A nanobody against the bacterial toxin RelE

A glutamate stands out from a helix of RelE, a bacterial addiction module toxin, carrying a negative charge among valine, leucine and alanine neighbours. The nanobody (VHH) reviewed here covers this helix and a nearby strand. Every structure and every effect on binding is a computational judgement, drawn from how a predictive model rates the interface, and none is measured.

Target sequence: MSYQVEIAPAAVRQIKKLTPDIQQQVVQRLEELALEPRPDGVVKLSGSNSLYRVRLGAYRIIYQIQDNLLLVTVVKVGHRRDVYR

Starting nanobody sequence: EVQLVESGGGLVQPGGSLRLSCAASGFTLDSSDRIHWVRRAPGKGEELVARIYLSNGETYYADSVKGRFTISADISKNTAYLQMNSLRVEDTAVYYCARTYFTDLSGGGSLFTFHWGQGTLVTVSS

Predicted structure:
Amino acid sequence: MSYQVEIAPAAVRQIKKLTPDIQQQVVQRLEELALEPRPDGVVKLSGSNSLYRVRLGAYRIIYQIQDNLLLVTVVKVGHRRDVYR
Amino acid sequence: EVQLVESGGGLVQPGGSLRLSCAASGFTLDSSDRIHWVRRAPGKGEELVARIYLSNGETYYADSVKGRFTISADISKNTAYLQMNSLRVEDTAVYYCARTYFTDLSGGGSLFTFHWGQGTLVTVSS
Repeated sequence: MSYQVEIAPAAVRQIKKLTPDIQQQVVQRLEELALEPRPDGVVKLSGSNSLYRVRLGAYRIIYQIQDNLLLVTVVKVGHRRDVYR
Repeated sequence: EVQLVESGGGLVQPGGSLRLSCAASGFTLDSSDRIHWVRRAPGKGEELVARIYLSNGETYYADSVKGRFTISADISKNTAYLQMNSLRVEDTAVYYCARTYFTDLSGGGSLFTFHWGQGTLVTVSS
């Protein structure tokens, strides 16, 4: 069973600003999230929107999980210093 | 009709080898494709075993199979492969081939989807 992964418009733009190597690493992380949306090392950020964070080196991927829809929505991708602002 | 068809599974003793094939039908593999092998052992979830990016040949392997399994693809035969060596009882699973792709959404977002084959059973047992 796999989740679909939707990437919000802002996250698409953020990914496109990354180097090609980091973009490929992001895609690999999304493949893993589609198979297991709560991997080891995941951090739950807030209660009401079910926001989660995973690490990719110095970068972070912030996403929402909707289990009833089997859907992961990536809302932000960025460097750890910038991604929360 | 767009299909991925796995073959090459079977019964093998520990330490043995098998080669799995994933033949694409109804579409042509090209350099933009990312092909995966995913396995599901009885009573367990799905594990990404290996992936190949056809654009540059880059590969990924799960730690559990590194050094023993090799993913490859032959675009001219429209087929991807998983060579499995030094097989262990823990490798017993249904092995699925999968292709991932992006679809643009209105408003600037994207959707990332797995397209799955039917699976082929590998049993490692004395």

Residues are numbered sequentially along each chain, with no antibody numbering scheme. The glutamate is the target's Glu31, and in the starting design it forms a salt bridge with the binder's Arg34 and a hydrogen bond with its His36, both in CDR1. CDR2 meets target Gln24 and Gln28 on the same helix. CDR3 pairs its backbone with the target strand at Val5 and Ile7, then reaches over to target Ala34 and Leu35. Each mutant is compared with the template, meaning the best design up to that point, and every substitution is in the binder.

If you make R34Y in the starting design, predicted binding to the target drops sharply. The CDR1 arginine forms the salt bridge with target Glu31, hydrogen bonds to Gln24 and rests against Val27. Tyrosine keeps only the Val27 contact. Its ring can cover a nonpolar surface but offers the glutamate no positive charge, so the lost polar interactions are the likely cost. The template keeps Arg34.

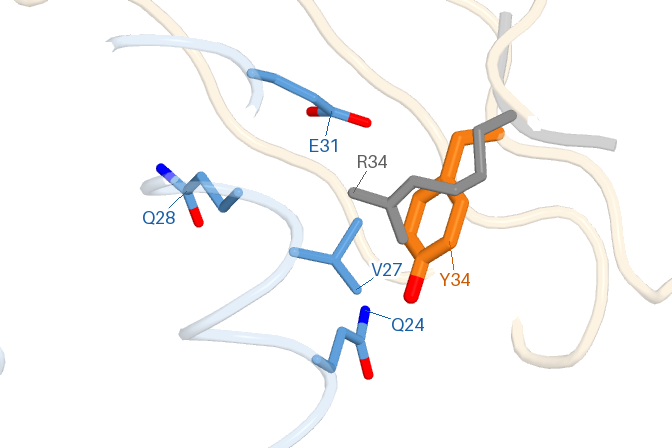
R34Y beside target Gln24, Val27, Gln28 and Glu31, with the old side chain in gray, the new one in orange and the target's residues in blue. Throughout, dashed lines are the polar contacts of just the one model drawn; the description keeps to bonds found in a majority of the models.

S110L, in CDR3, is predicted to give a better binder. The serine shares a backbone hydrogen bond with target Ile7 and lies against that residue. Leucine preserves both interactions and extends to target Val12, while the binder's framework Glu46 loses its hydrogen bond to the backbone of target Met1. Leucine is a natural chemical match for isoleucine and valine, although the added contact may not be the cause of the gain. S110L is carried into the template.

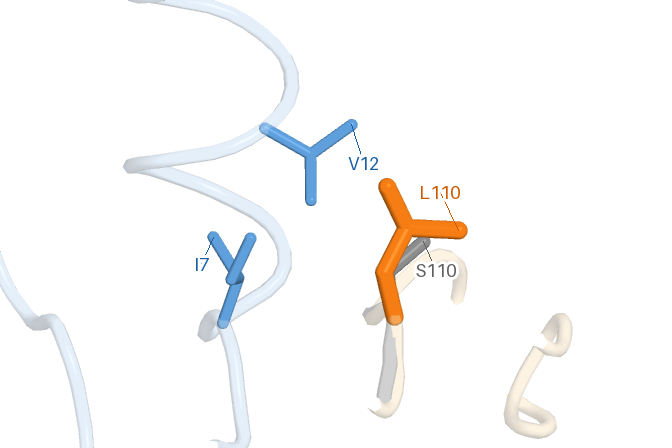
S110L beside target Ile7 and Val12.

In silico, R34V should greatly lower affinity for the target. In this template Arg34 lies against target Val27 and pairs with Glu31, whereas the short, uncharged valine only grazes the glutamate. Elsewhere, binder Arg51 gains contact with target Gln28, but framework Val38 and Glu46 come away from target Leu35 and Met1, respectively. An aromatic and a small aliphatic residue both fare badly here, which suggests that the position needs arginine's charge and reach. The template is unchanged.

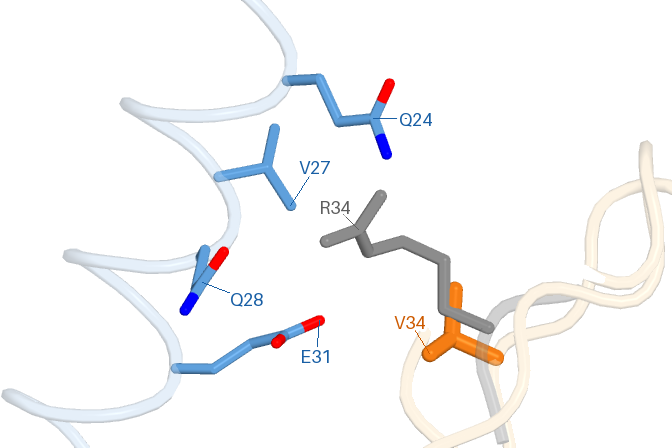
R34V with target Gln24, Val27, Gln28 and Glu31.

Relative to the template, L110W leaves the modelled association about the same. Tryptophan retains the leucine's backbone hydrogen bond to target Ile7 and its contacts with Ile7 and Val12, and the larger ring also reaches target Ile15 and Lys16. There appears to be room for a bulky side chain, but covering more of the target brings no evident reward. Leu110 stays.

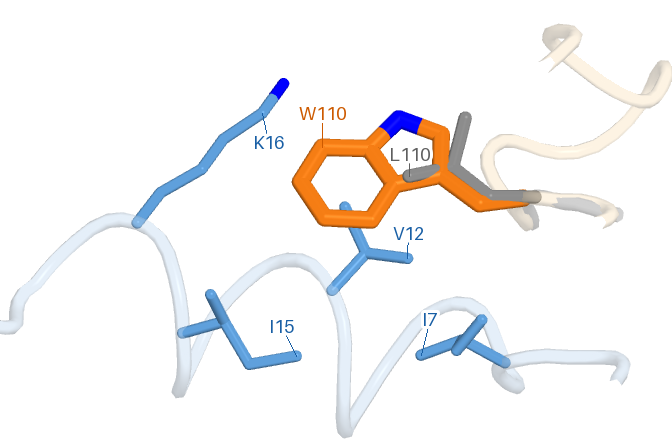
L110W with target Ile7, Val12, Ile15 and Lys16.

Within CDR3, the T100D substitution severely decreases predicted affinity. The threonine hydrogen bonds to target Glu31. With aspartate in its place, the nanobody cannot be positioned reliably on the target, so there are no new contacts to interpret. A reasonable inference is that replacing a hydroxyl donor with a carboxylate both removes the bond and sets a negative charge against the glutamate. Thr100 is retained.

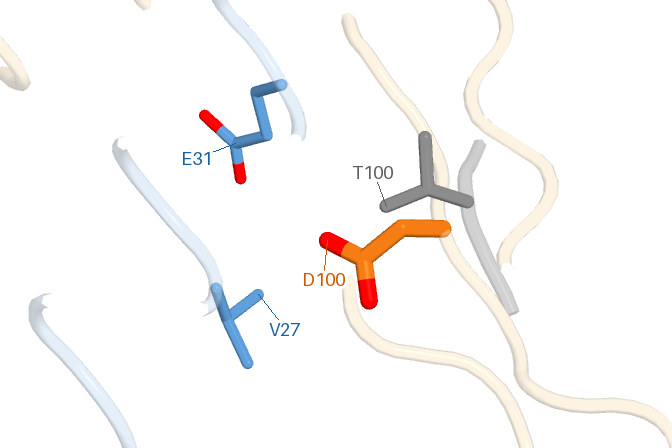
T100D near target Val27 and Glu31.

If you make G109N, also in CDR3, computed binding falls steeply. The glycine sits lightly against target Ile7, Ala8, Pro9 and Val12, where the strand gives way to a helix, and the asparagine settles against Pro9. These contacts do not explain so large a loss. Asparagine may suit this part of the binder's loop poorly, but that need not hold for other side chains. The template keeps Gly109.

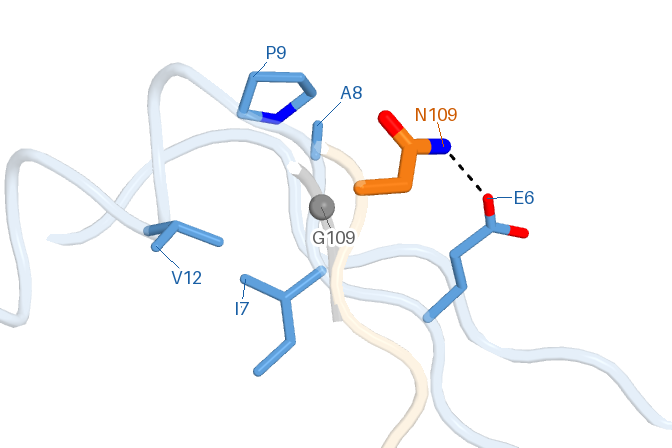
G109N alongside target Glu6, Ile7, Ala8, Pro9 and Val12.

F114K, near the end of CDR3, is predicted to make a far worse binder. The phenylalanine lies across target Glu31, Ala34 and Leu35, while the lysine mutant yields no trustworthy bound arrangement. Lysine could in principle pair with the glutamate, but the alanine and leucine form a nonpolar patch that is probably much better served by a ring than by a charged amine. Phe114 stays.

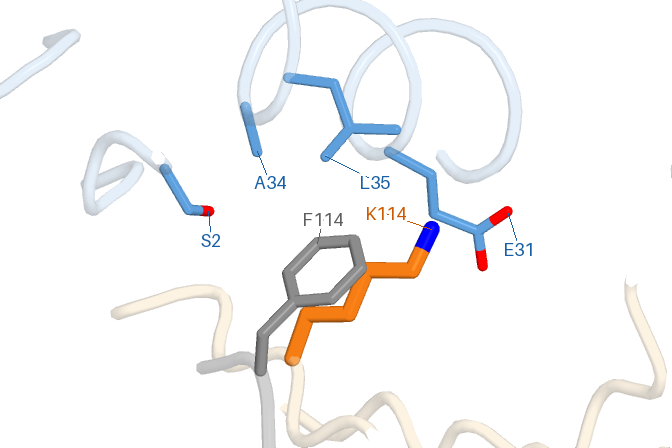
F114K with target Ser2, Glu31, Ala34 and Leu35.

In silico, F112L should raise affinity for the target. This CDR3 phenylalanine spans the target's strand and helix, making a backbone hydrogen bond with Val5 and touching both Val5 and Glu31. Leucine keeps all of that and adds target Leu30. Around it, binder Thr100 closes against Glu31 and Glu46 regains its bond to the backbone of target Met1, while binder Trp116 loses its hold on target Ser2. The smaller aliphatic side chain may let the loop seat more comfortably. F112L joins S110L in the template.

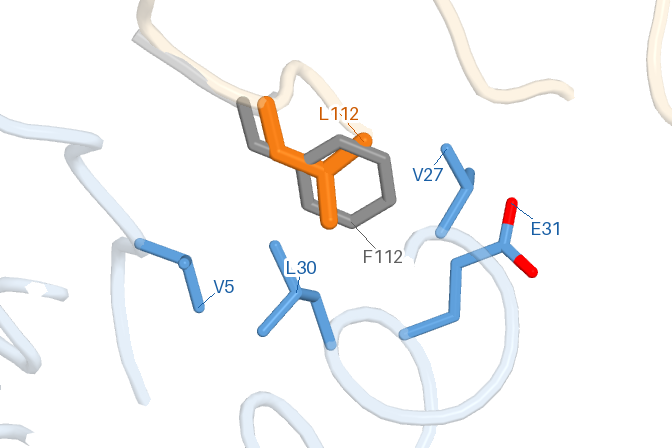
F112L among target Val5, Val27, Leu30 and Glu31.

Relative to that template, Y101V strengthens the predicted association. Neither tyrosine nor valine at this CDR3 position makes a lasting contact with the target. The differences appear elsewhere in the loop: Thr113 gains contact with target Gln4, Phe102 leaves target Ile7, and Leu112 no longer presses on target Val5 or Leu30. The contacts do not account for the improvement, which may come indirectly from the shape of the loop. Y101V is carried forward with S110L and F112L.

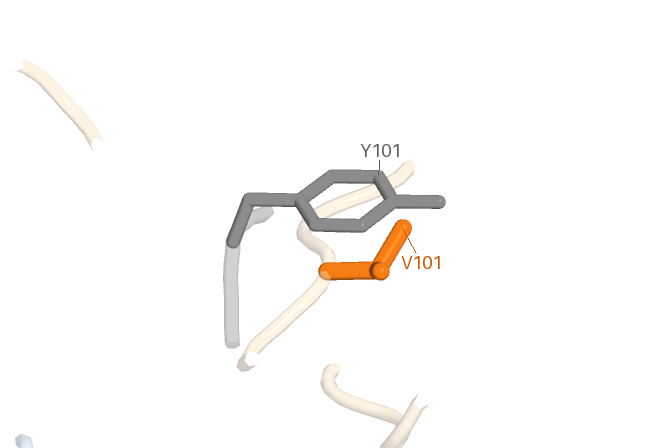
Y101V in the binder, with no target residue close enough to be drawn.

Within this updated template, the R34V substitution decreases modelled affinity. Arginine touches target Val27 and Glu31 and makes the salt bridge, while valine again scarcely reaches the glutamate. The hydrogen bonds from binder His36 to target Glu31 and from binder Arg51 to target Gln28 also disappear. Binder Glu58 gains a hydrogen bond to target Gln24 and is no longer close to the like charge of target Asp21. The penalty is plain, though smaller than before, and again points to the missing salt bridge. Arg34 remains.

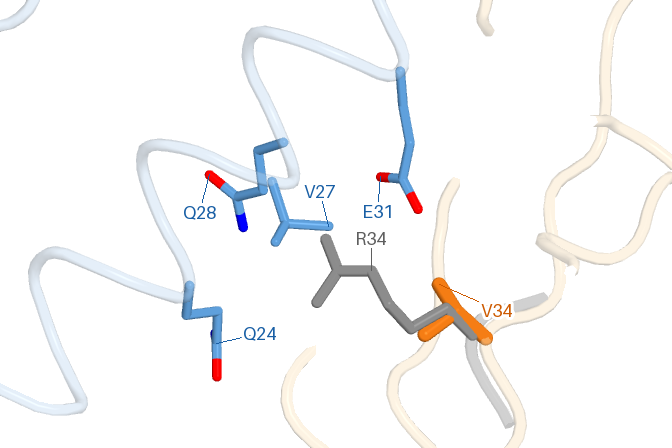
R34V near target Gln24, Val27, Gln28 and Glu31.

If you make G109R, predicted binding stays about where it is. In place of glycine's glancing contacts with target Ile7, Ala8, Pro9 and Val12, arginine leans on Pro9 and forms a salt bridge with target Glu6. The binder's neighbouring Leu110 loses contact with Val12. Glycine is therefore not indispensable, at least in this template. The salt bridge may offset a cost that asparagine could not, although the two mutants come from different templates. Gly109 is kept.

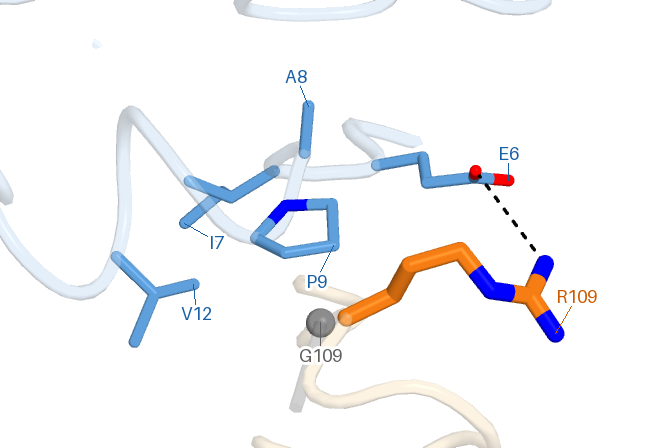
G109R alongside target Glu6, Ile7, Ala8, Pro9 and Val12.

L112F, which restores the starting residue, is expected to give a much worse binder. Leucine here makes the backbone hydrogen bond with target Val5 and touches Glu31. Phenylalanine does both and adds packing against target Val5 and Leu30, but binder Thr100 no longer lies snugly against Glu31. That same contact appears when leucine first enters the template, so the ring may disturb the fit around the glutamate even as it touches more of the target. Leu112 stays.

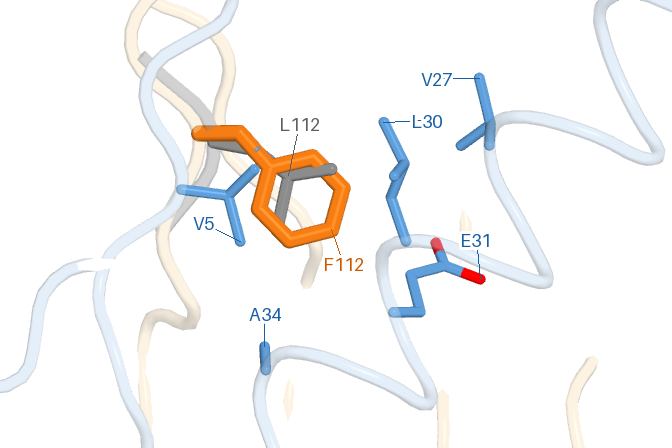
L112F among target Val5, Val27, Leu30, Glu31 and Ala34.

In silico, L112M should make little difference to affinity. Methionine keeps leucine's backbone bond to target Val5 and its contact with Glu31, and also lies against target Val5 and Leu30. These are the same partners that phenylalanine reaches, yet binder Thr100 keeps its contact with the glutamate. The comparison suggests that shape matters here, with an adaptable aliphatic chain fitting where a rigid ring fits less well. The template retains leucine.

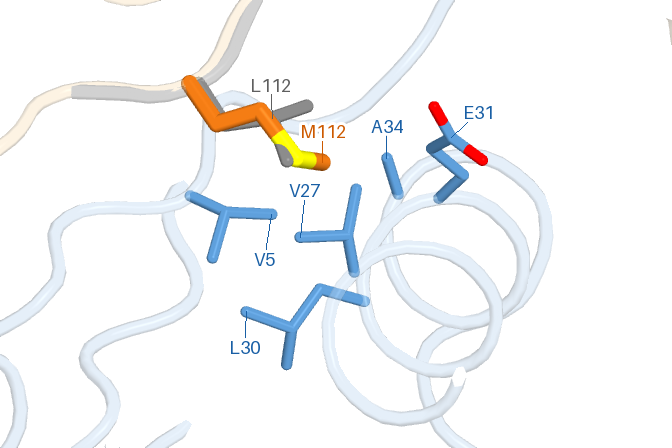
L112M among target Val5, Val27, Leu30, Glu31 and Ala34.

Relative to the template, L110D does not appreciably alter the computed association. Aspartate keeps the backbone hydrogen bond and the contact with target Ile7 but gives up leucine's reach to Val12. Tolerance of a short, charged residue argues against a simple hydrophobic explanation for the earlier gain from S110L, though the template has changed since then. Leu110 is kept.

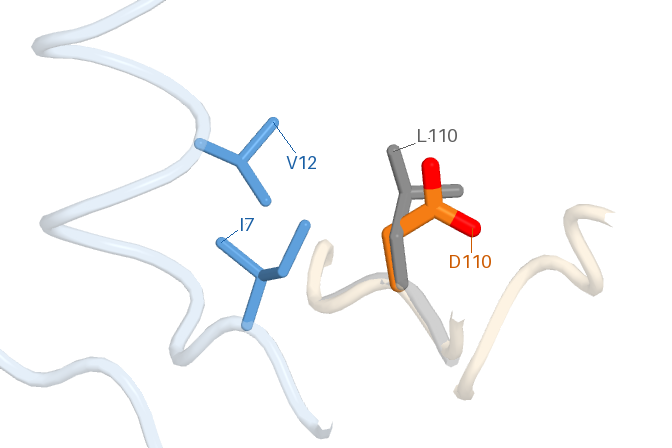
L110D beside target Ile7 and Val12.

At the same position, the L110F substitution leaves predicted affinity essentially unchanged. Where leucine lies against both target Ile7 and Val12, phenylalanine rests on Val12 alone, with the backbone bond to Ile7 intact. That bond is common to every residue tried here and may matter more than the side chain. Why serine ranks below leucine remains unexplained by the contacts. The template stays as it is.

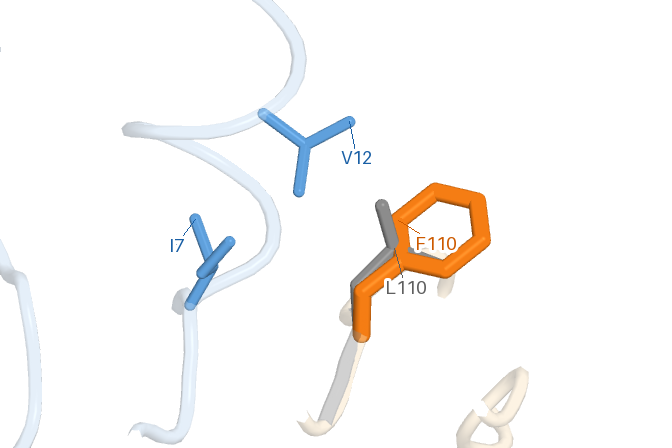
L110F beside target Ile7 and Val12.

If you make L105R in CDR3, modelled binding holds roughly steady. Leucine rests against target Glu6, and arginine exchanges that contact for a salt bridge with the same residue. Charged groups must shed some water to pair, which may cancel the benefit of the attraction here. Leu105 is retained.

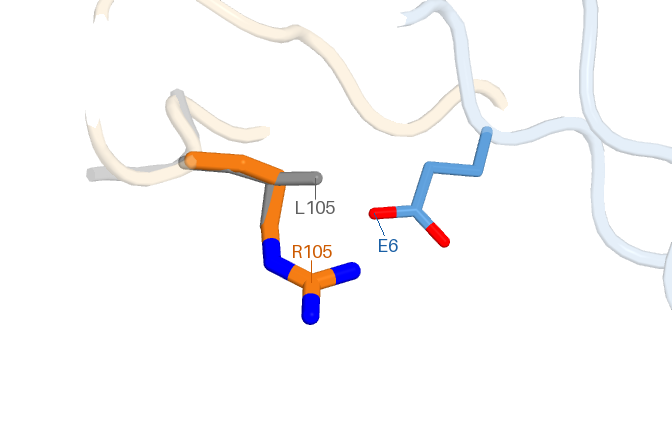
L105R next to target Glu6.

G107V, further along CDR3, is predicted to be a neutral change. Glycine only brushes target Pro9, and valine makes fuller contact with its ring, while framework Glu46 of the binder loses contact with target Met1. The extra nonpolar contact seems to bring no net advantage, and Gly107 stays.

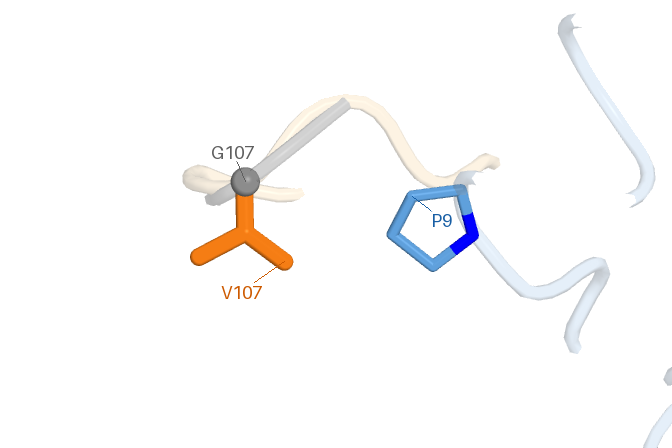
G107V next to target Pro9.

The best design of the series carries Y101V, S110L and F112L. It ranks far above the starting nanobody in predicted binding, and its interface is modelled with confidence.

Final nanobody sequence: EVQLVESGGGLVQPGGSLRLSCAASGFTLDSSDRIHWVRRAPGKGEELVARIYLSNGETYYADSVKGRFTISADISKNTAYLQMNSLRVEDTAVYYCARTVFTDLSGGGLLLTFHWGQGTLVTVSS

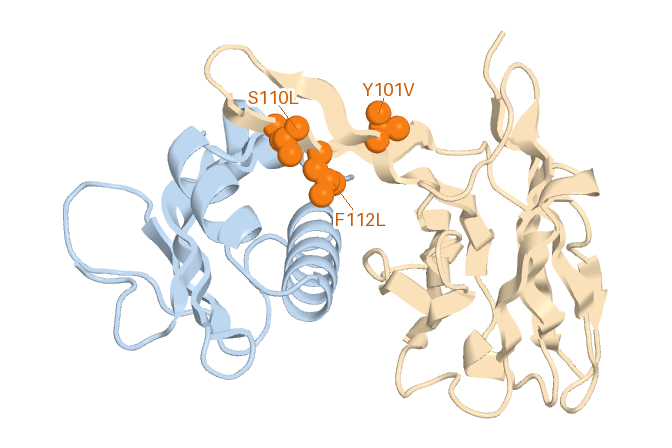
The whole final complex, with the target in pale blue, the binder in pale orange and the side chains changed by Y101V, S110L and F112L as orange spheres.

The predictions favor a binder organised around the target's Glu31. Binder Arg34 supplies the opposite charge, His36 and Thr100 supply hydrogen bonds, and Phe114 covers the glutamate together with target Ala34 and Leu35. They also favor leucine or methionine over phenylalanine at binder position 112, and valine over tyrosine at 101, where the effect appears indirect. The best design holds the target strand through backbone hydrogen bonds from positions 110 and 112 to target Ile7 and Val5. Its Arg51, Tyr53, Phe102, Leu111 and Trp116 add further contacts, but like His36 they are never substituted, so their individual importance is unknown.

Binder position 110 is permissive: leucine ranks above serine, and tryptophan, phenylalanine and aspartate each do about as well as leucine. New salt bridges to target Glu6, or extra contact with target Pro9, Ile15 and Lys16, bring no predicted gain. The substitutions to avoid in the binder are those that remove the positive charge at 34, put an acid at 100, replace the ring at 114 with lysine, return phenylalanine to 112 or introduce asparagine at 109. Overall, the predictions favor keeping the charge and fit around the target's Glu31 over simply touching more of its surface.